# Designing a minibinder against Hsp90

An exposed helical phenylalanine is the landmark of this site on the heat-shock protein Hsp90 from Bacillota; the sequence here may represent just one domain. All structures and binding effects below are computed and, however plausible, have not been measured.

Target sequence: MAKEEIVNKVKEVMNAPSCYSGLKKVCQAYLDAAGTADEEKAAVLLKKELKEDVNSIDHVIPFFESKEGAAFLGADTARNLAKAAHEAKDKGVKYCICPACTAGGWLLDHASEW

Starting binder sequence: NEVKKIKKKIFEIFKEFRETVKGIKLSNKEIIEIVEIAEKAAEKLIKEEPKKIRKEAKKFMKFMTQILAFALLNQ

The predicted pose of the binder on its target:
């Protein structure tokens, strides 16, 4: 996997509106350390944060189908998101379908390459 | 229990922000700003809790951060 692709994916995570602010900071730290002696340490920290923050698809589906999810999102939106999440899961997606988790999940799946 | 109580408070914080801007078309920058304000409010509540429940409360806050942003992206 090309280094450029990893860096671009980290940028996708940190720029996603669904990205937790603490994850943005760790992403930026990795980008600052890339190509320096500090890269390996920054990568370990980013992998740790991604593991904590990226949600599994199995975690988010119950929320979309819950009373709390419907109250938060509206019934129609919750139903549409649950349908989209189930469709993604049927295609083999392991992570939440939000932009931050989609890009972050890719990084976790390729963790041995960076 | 104590974890359920703090989760409910965090949920209501994020729901209040969601309702405040419901139906308004927002830029990515505006969504980020709103979500970060909600995060800061939730973090203040979490700091007031015993250390033994903070990790779980923060995990739920991070989840709600993603959910709020996702909701705002889809309105």
């Amino acid at each position: 996997m090309a280094k450029e692709e990893i860096v671009n994916k980290v940028k996708e995570v940190m720029n996603a509106p669904s990205c937790y602010s603490g994850l943005k900071k760790v992403c930026q730290a990795y980008l600052d350390a890339a190509g320096t002696a500090d890269e390996e340490k920054a990568a370990v920290l980013l992998k740790k944060e991604l593991k904590e923050d990226v949600n599994s698809i199995d975690h988010v589906i119950p929320f979309f189908e819950s009373k709390e999810g419907a109250a938060f999102l509206g019934a129609d939106t919750a139903r549409n998101l649950a349908k989209a999440a189930h469709e993604a899961k049927d295609k083999g997606v392991k992570y939440c379908i939000c932009p931050a988790c989609t890009a972050g999940g890719w990084l976790l799946d390729h963790a041995s390459e960076w | 229990n104590e974890v359920k109580k703090i989760k409910k408070k965090i949920f209501e914080i994020f729901k209040e922000f969601r309702e405040t801007v419901k139906g308004i078309k927002l830029s990515n920058k505006e969504i980020i700003e709103i979500v970060e304000i909600a995060e800061k409010a939730a973090e203040k509540l979490i700091k007031e809790e015993p250390k033994k429940i903070r990790k779980e409360a923060k995990k739920f806050m991070k989840f709600m951060t993603q959910i709020l942003a996702f909701a705002l992206l889809n309105q």

That landmark, target Phe72, lies against helices 1 and 3 of the 75-residue binder. Helix 3 also reaches the target's acidic Glu49, Glu52 and Asp53, while helix 2 runs past its Pro17, Tyr20 and Ser21. Each variant makes paired swaps in the template, the best design so far, so explanations involving either swap alone are inferences.

1. E49Q+Q66N. Binder Glu49 has no steady partner, while Gln66 hydrogen-bonds to target Asn55 and the Asp53 backbone. The predicted effect is neutral, and the template stays. Asn66 keeps the Asn55 bond and reaches the target's Ser18 backbone in place of Asp53, so a shorter amide seems adequate.

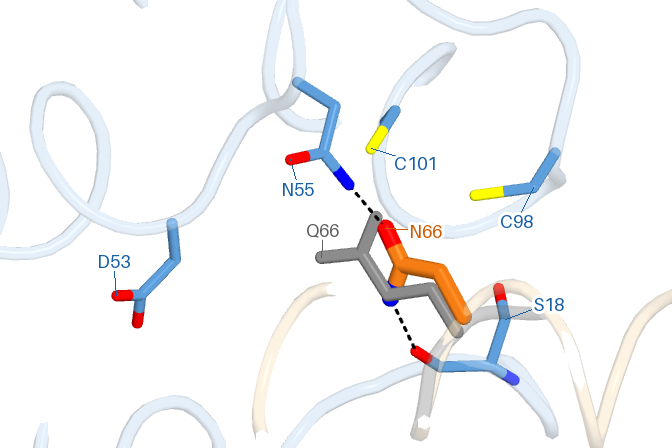
Q66N beside target Ser18, Asp53 and Asn55, with the old side chain gray, the new one orange and target residues blue. The close-ups each come from a single predicted structure, whose polar contacts are dashed; the text goes by what most predictions agree on, which may be fewer bonds.

2. N28G+Q66R. Binder Asn28 rests on target Pro17, and Gln66 bonds to target Asp53 and Asn55. The pair is computed to be unfavorable. Gly28 only grazes Pro17; Arg66 meets target Ser18, Cys98 and Cys101 and holds Asp53, but loses the Asn55 bond. Either loss could outweigh the added packing.

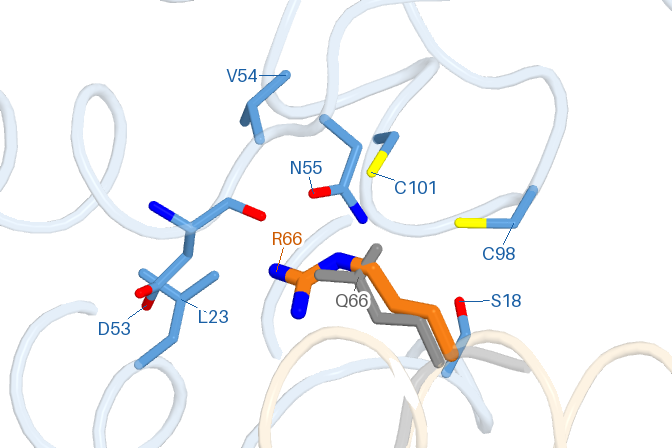
Q66R among target Ser18, Asp53, Asn55, Cys98 and Cys101.

3. K15A+K62M. Binder Lys15 touches target Phe72; Lys62 lies against target Tyr20 and forms salt bridges with the acidic cluster. These swaps are predicted to diminish binding. Ala15 still touches Phe72, and Met62 packs against Tyr20 and Asp53, which points to the missing salt bridges as the likely cost.

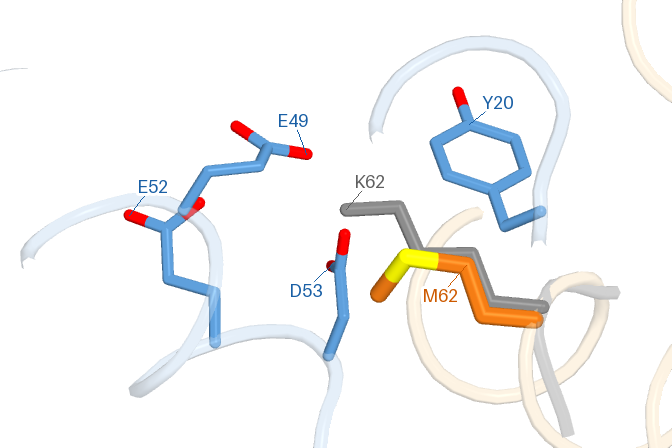
K62M beside target Tyr20, Glu49, Glu52 and Asp53.

4. R18W+K62D. Binder Arg18 leans on target Phe72, and Lys62 pairs with the target's acids. The predicted effect is strongly negative. Trp18 adds contacts with target Leu73 and Thr77, but Asp62 puts a negative charge beside target Asp53. Repulsion in place of attraction probably dominates.

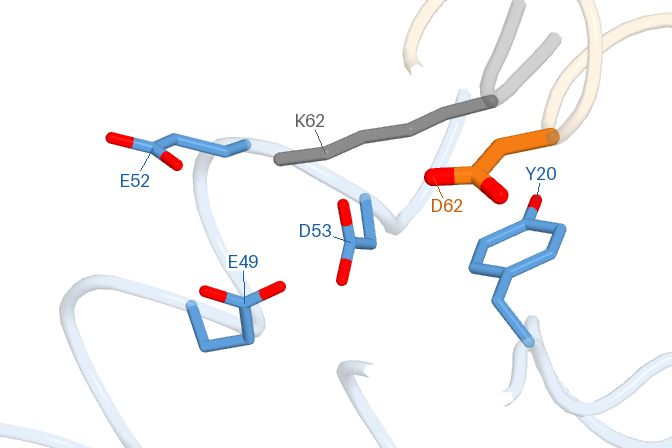
K62D with target Tyr20, Glu49, Glu52 and Asp53.

5. K15R+L68E. Binder Lys15 and Leu68, on helices 1 and 3, both touch target Phe72. This variant is computed to be highly unfavorable. It cannot be placed reliably on the target, so its contacts are unknown. One possibility is the cost of burying a carboxylate against an aromatic ring.

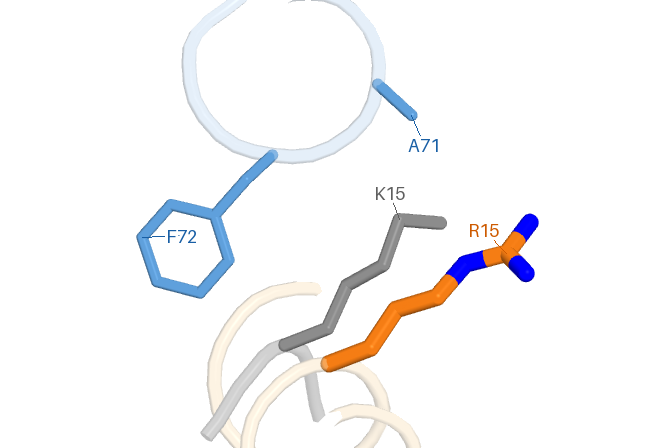
K15R near target Ala71 and Phe72, with the variant overlaid on the template's pose.

6. F11Y+N28D. Binder Phe11 nestles against target Phe63, Glu68 and Phe72, and Asn28 against target Pro17. The swaps are predicted to boost binding, and this variant becomes the template. Tyr11 keeps the ring's packing and adds a hydrogen bond to the Glu68 backbone, while Asp28 stays on Pro17. The new hydroxyl is a plausible reason, though the aspartate may contribute.

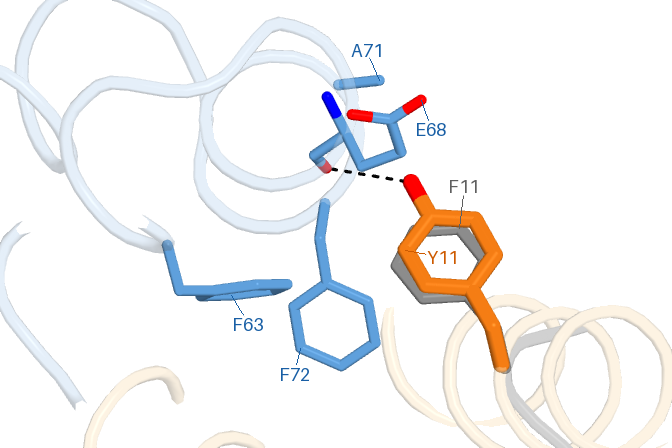
F11Y among target Phe63, Glu68, Ala71 and Phe72.

7. E33K+F63L. Binder Glu33 makes no lasting contact; the binder's Phe63 sits against the target's His59, Val60 and Phe63. Here the predicted effect is negative. Lys33 finds no partner and Leu63 reaches only Val60, suggesting that leucine is too small to span this patch.

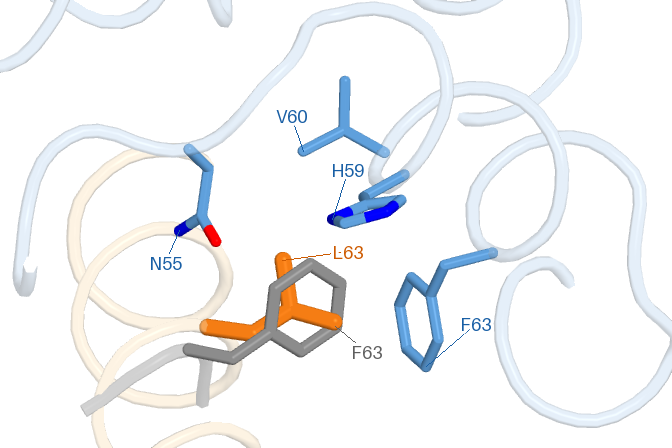
F63L facing target Asn55, His59, Val60 and Phe63.

8. I34V+F70L. Binder Ile34 has no steady target contact, while Phe70 meets target Phe64, Leu81, Ile97, Cys98 and Pro99. The pair is computed to be favorable and is carried forward in the template. Val34 remains uninvolved, and Leu70 keeps Phe64, Leu81 and Cys98. Binder Tyr11 gains a bond to the target's Phe72 backbone, and binder Gln66 now touches Cys98. A smaller residue at 70 may let the binder settle more closely.

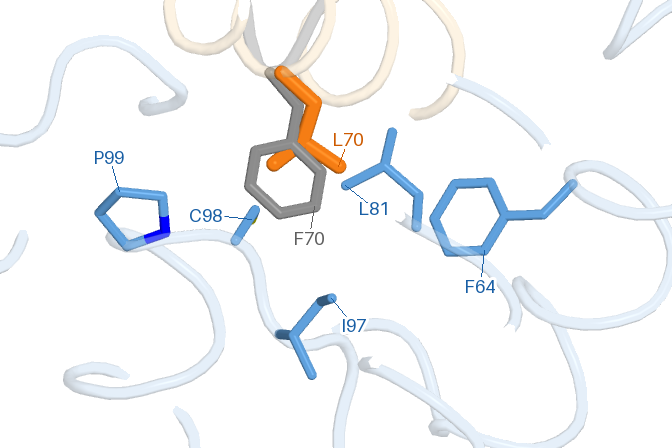
F70L among target Phe64, Leu81, Ile97, Cys98 and Pro99.

9. T65L+L68V. Binder Thr65 skims the target loop from Ser18 to Tyr20, and Leu68 touches target Phe72. Predicted binding is essentially unchanged, so neither swap is kept. Leu65 lies against Ser18 and Tyr20, Val68 retains Phe72, and binder Lys62 loses its bridge to target Glu49. Gains and losses may cancel.

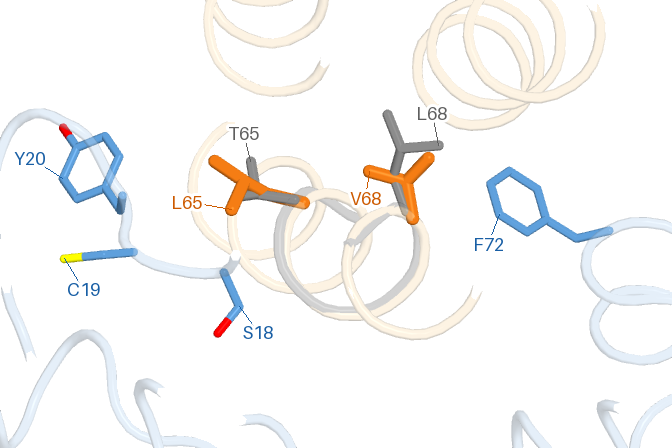
T65L+L68V with target Ser18, Cys19, Tyr20 and Phe72.

10. I32Q+A69M. Binder Ile32 and Ala69 rest on target Pro17 and Ser18, respectively. This combination is predicted to diminish binding sharply. Gln32 keeps Pro17 and Met69 extends to target Pro17, Cys98 and Pro99, but binder Arg18, Ile31 and Glu39 lose contacts. Methionine may wedge the surfaces apart, and glutamine may suit the proline ring less well.

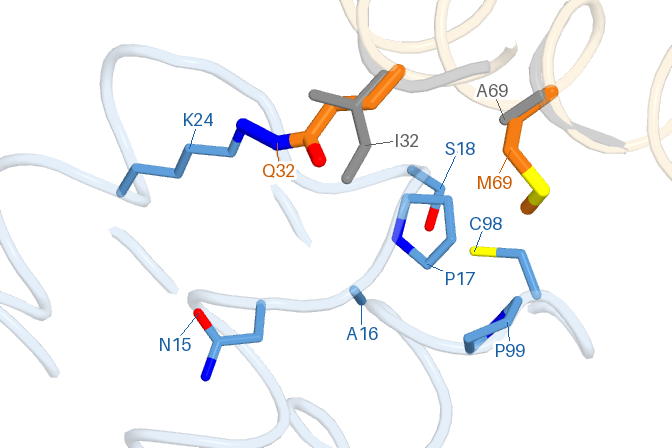
I32Q+A69M near target Pro17, Ser18, Cys98 and Pro99.

11. R18Y+K62L. In the current template, binder Arg18 touches target Phe72 and bonds to the backbone there and at Leu73; binder Lys62 bridges to target Glu49 and Asp53. The result is computed to be unfavorable. Tyr18 stays on Phe72, and Leu62 on target Tyr20 and Asp53, but packing apparently cannot replace the lost polar interactions.

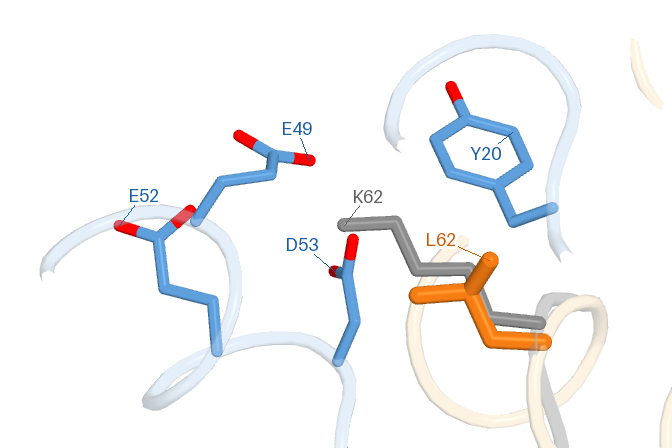
K62L next to target Tyr20, Glu49, Glu52 and Asp53.

12. R18V+K58F. Binder Arg18 bonds to the target backbone at Phe72 and Leu73, and Lys58 to target Tyr20. The predicted effect is negligible, leaving the template in place. Val18 touches Phe72, Phe58 has no steady partner, and binder Ala71 and Asn74 pick up target Phe72 and Thr77. The lost hydrogen bonds seem dispensable, or else the new packing compensates.

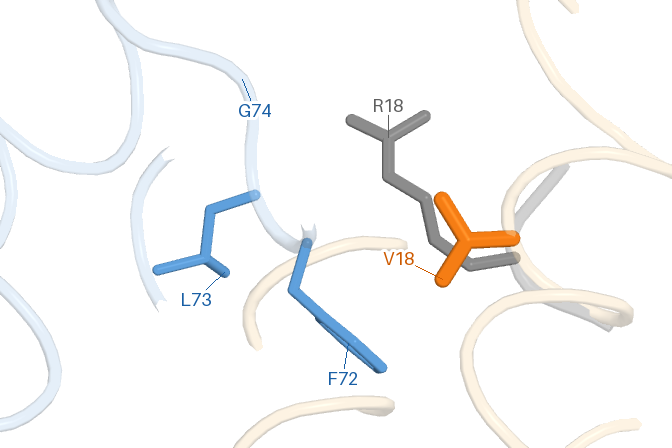
R18V beside target Phe72, Leu73 and Gly74.

13. E43A+A69E. Binder Glu43 only brushes target Tyr20, and Ala69 sits on target Ser18. Together the swaps are computed to be very unfavorable. Ala43 makes no steady contact. Glu69 bonds to Ser18 and presses on target Pro17 and Pro99, while binder Tyr11, Asp28 and Glu39 lose contacts. As with methionine, crowding at 69 is the likely problem.

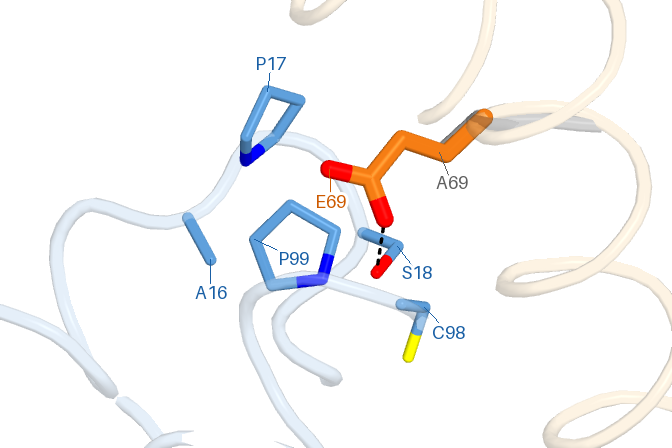
A69E among target Pro17, Ser18, Cys98 and Pro99.

14. Y11A+K15E. Binder Tyr11 engages target Phe63, Glu68 and Phe72, while Lys15 lies along target Ala71 and Phe72. The variant is predicted to diminish binding. Ala11 falls short of the target, and Glu15 keeps only Phe72. Losing the ring and its backbone hydrogen bonds probably accounts for much of the decline.

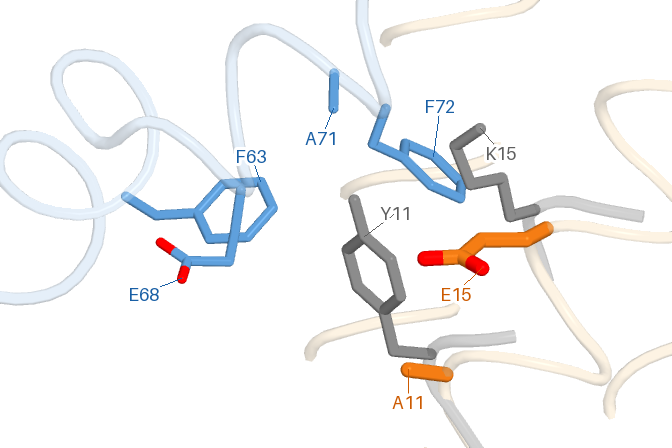
Y11A+K15E with target Phe63, Glu68, Ala71 and Phe72.

15. R18L+K62F. Binder Arg18 contacts target Phe72 and Leu73, and Lys62 pairs with target Glu49 and Asp53. The predicted effect is large and negative. Leu18 touches Phe72 without hydrogen bonding, and Phe62 covers target Tyr20 and Asp53 without salt bridges. Since valine is tolerated at 18 in variant 12, suspicion falls mainly on position 62.

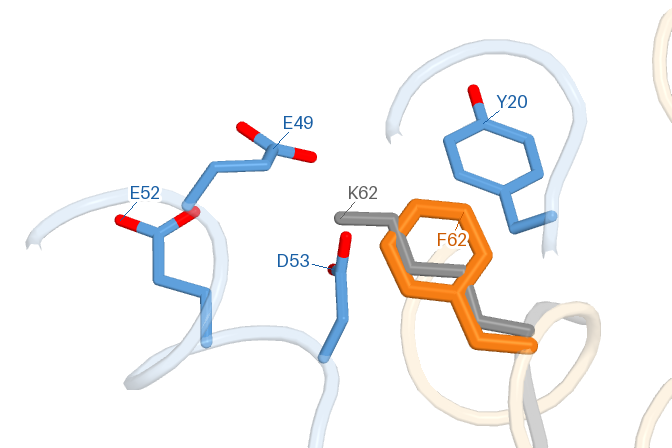
K62F beside target Tyr20, Glu49, Glu52 and Asp53.

16. Y11Q+I67P. Binder Tyr11 and Ile67 both lie against target Phe63 and Phe72, with the tyrosine also bonding to the target backbone. These swaps are computed to be strongly unfavorable. Gln11 keeps the bond to target Glu68 but none of the packing. Pro67 still touches both rings, yet proline lacks a backbone amide hydrogen and may distort helix 3.

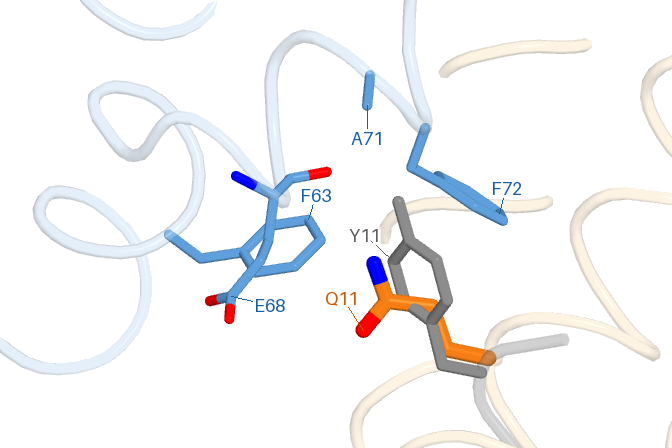
Y11Q near target Phe63, Glu68, Ala71 and Phe72.

17. E39G+Q66F. Binder Glu39 touches target Tyr20 and bonds to Ser21; binder Gln66 bonds to target Asp53 and Asn55. The pair is predicted to diminish binding greatly. Gly39 loses its hold, and Phe66 meets target Val60, Cys96 and Cys98 with no hydrogen bonds. The target's polar groups are probably left unsatisfied, and glycine may also loosen helix 2.

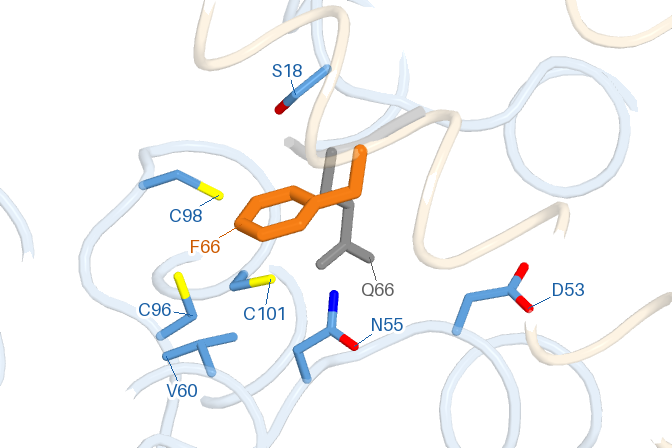
Q66F among target Asp53, Asn55, Val60, Cys96 and Cys98.

18. L70F+A71Y. Binder Leu70 fits against target Phe64, Leu81 and Cys98, while Ala71 scarcely reaches target Phe72 and Leu73. The predicted effect is severely negative. Phe70 adds target Cys96 and Ile97, and Tyr71 meets Leu73, but binder Tyr11 loses target Phe63 and its bond to Phe72. The extra bulk may lift helix 1 away, consistent with variant 8.

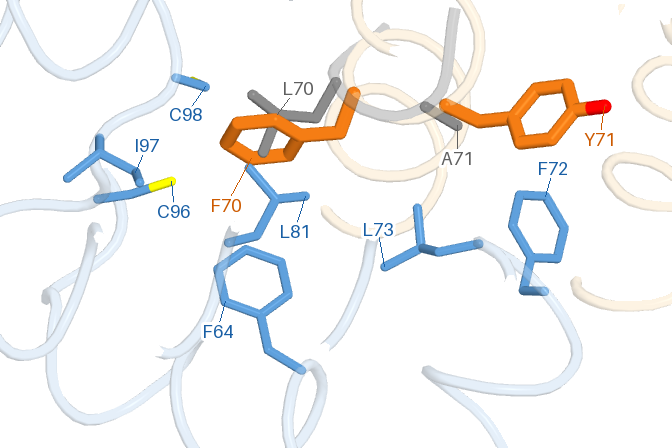
L70F+A71Y with target Phe64, Phe72, Leu73, Leu81 and Cys98.

19. E43F+K62F. Binder Glu43 grazes target Tyr20, and Lys62 bridges to target Glu49 and Asp53. This variant is computed to be unfavorable. Phe43 finds no steady partner, and Phe62 rests on Tyr20 and Asp53, again implicating the lost charge. The drop is smaller than in variant 15, so the accompanying swap seems to matter too.

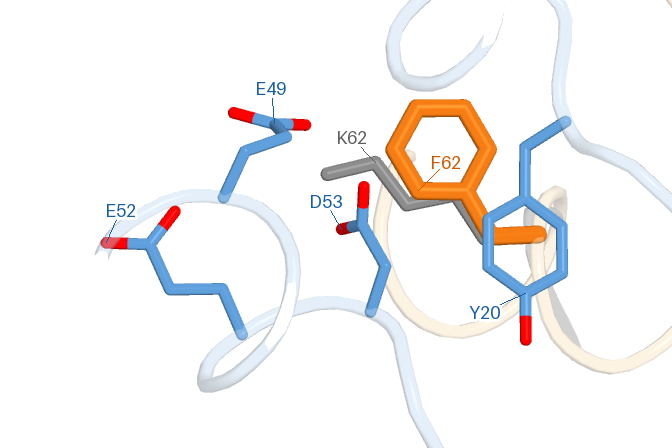
K62F facing target Tyr20, Glu49, Glu52 and Asp53.

The best design overall is variant 8, which carries F11Y+N28D+I34V+F70L. It is predicted to bind far better than the start, and its interface is modelled with confidence.

Final binder sequence: NEVKKIKKKIYEIFKEFRETVKGIKLSDKEIIEVVEIAEKAAEKLIKEEPKKIRKEAKKFMKFMTQILALALLNQ

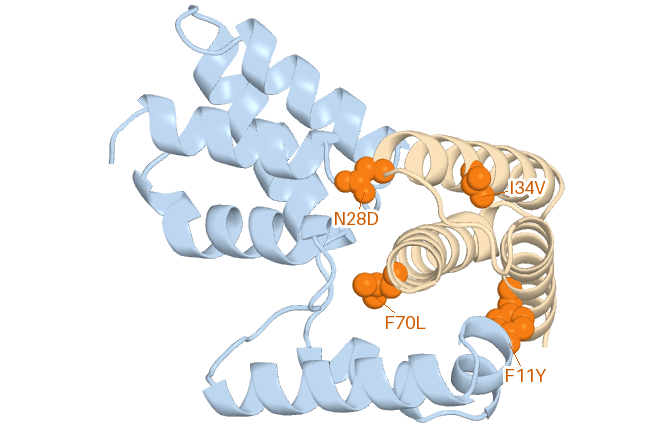
The final complex, with the target pale blue, the binder pale orange and side chains that differ from the start as orange spheres.

The predictions favor a binder that surrounds target Phe72 and covers the neighboring hydrophobic surface. On the binder, that means tyrosine at 11 for packing and backbone hydrogen bonds, phenylalanine at 63, aliphatic residues at 67 and 68, and leucine over phenylalanine at 70. Binder Phe14 and Met64 also touch Phe72, though neither is varied.

For the target's polar groups, they favor binder Lys62 facing the acids, an amide at 66 for target Asn55, and binder Glu39 for target Ser21. Binder position 69 appears to need a residue as small as alanine, whereas 18, 58 and 65 accept some change. Because the swaps come in pairs, each preference remains an inference. Taken together, the predictions argue against a neutral or acidic residue at binder position 62, proline at 67, glutamate at 68, and added bulk at 66 or from 69 to 71, even where it creates new contacts.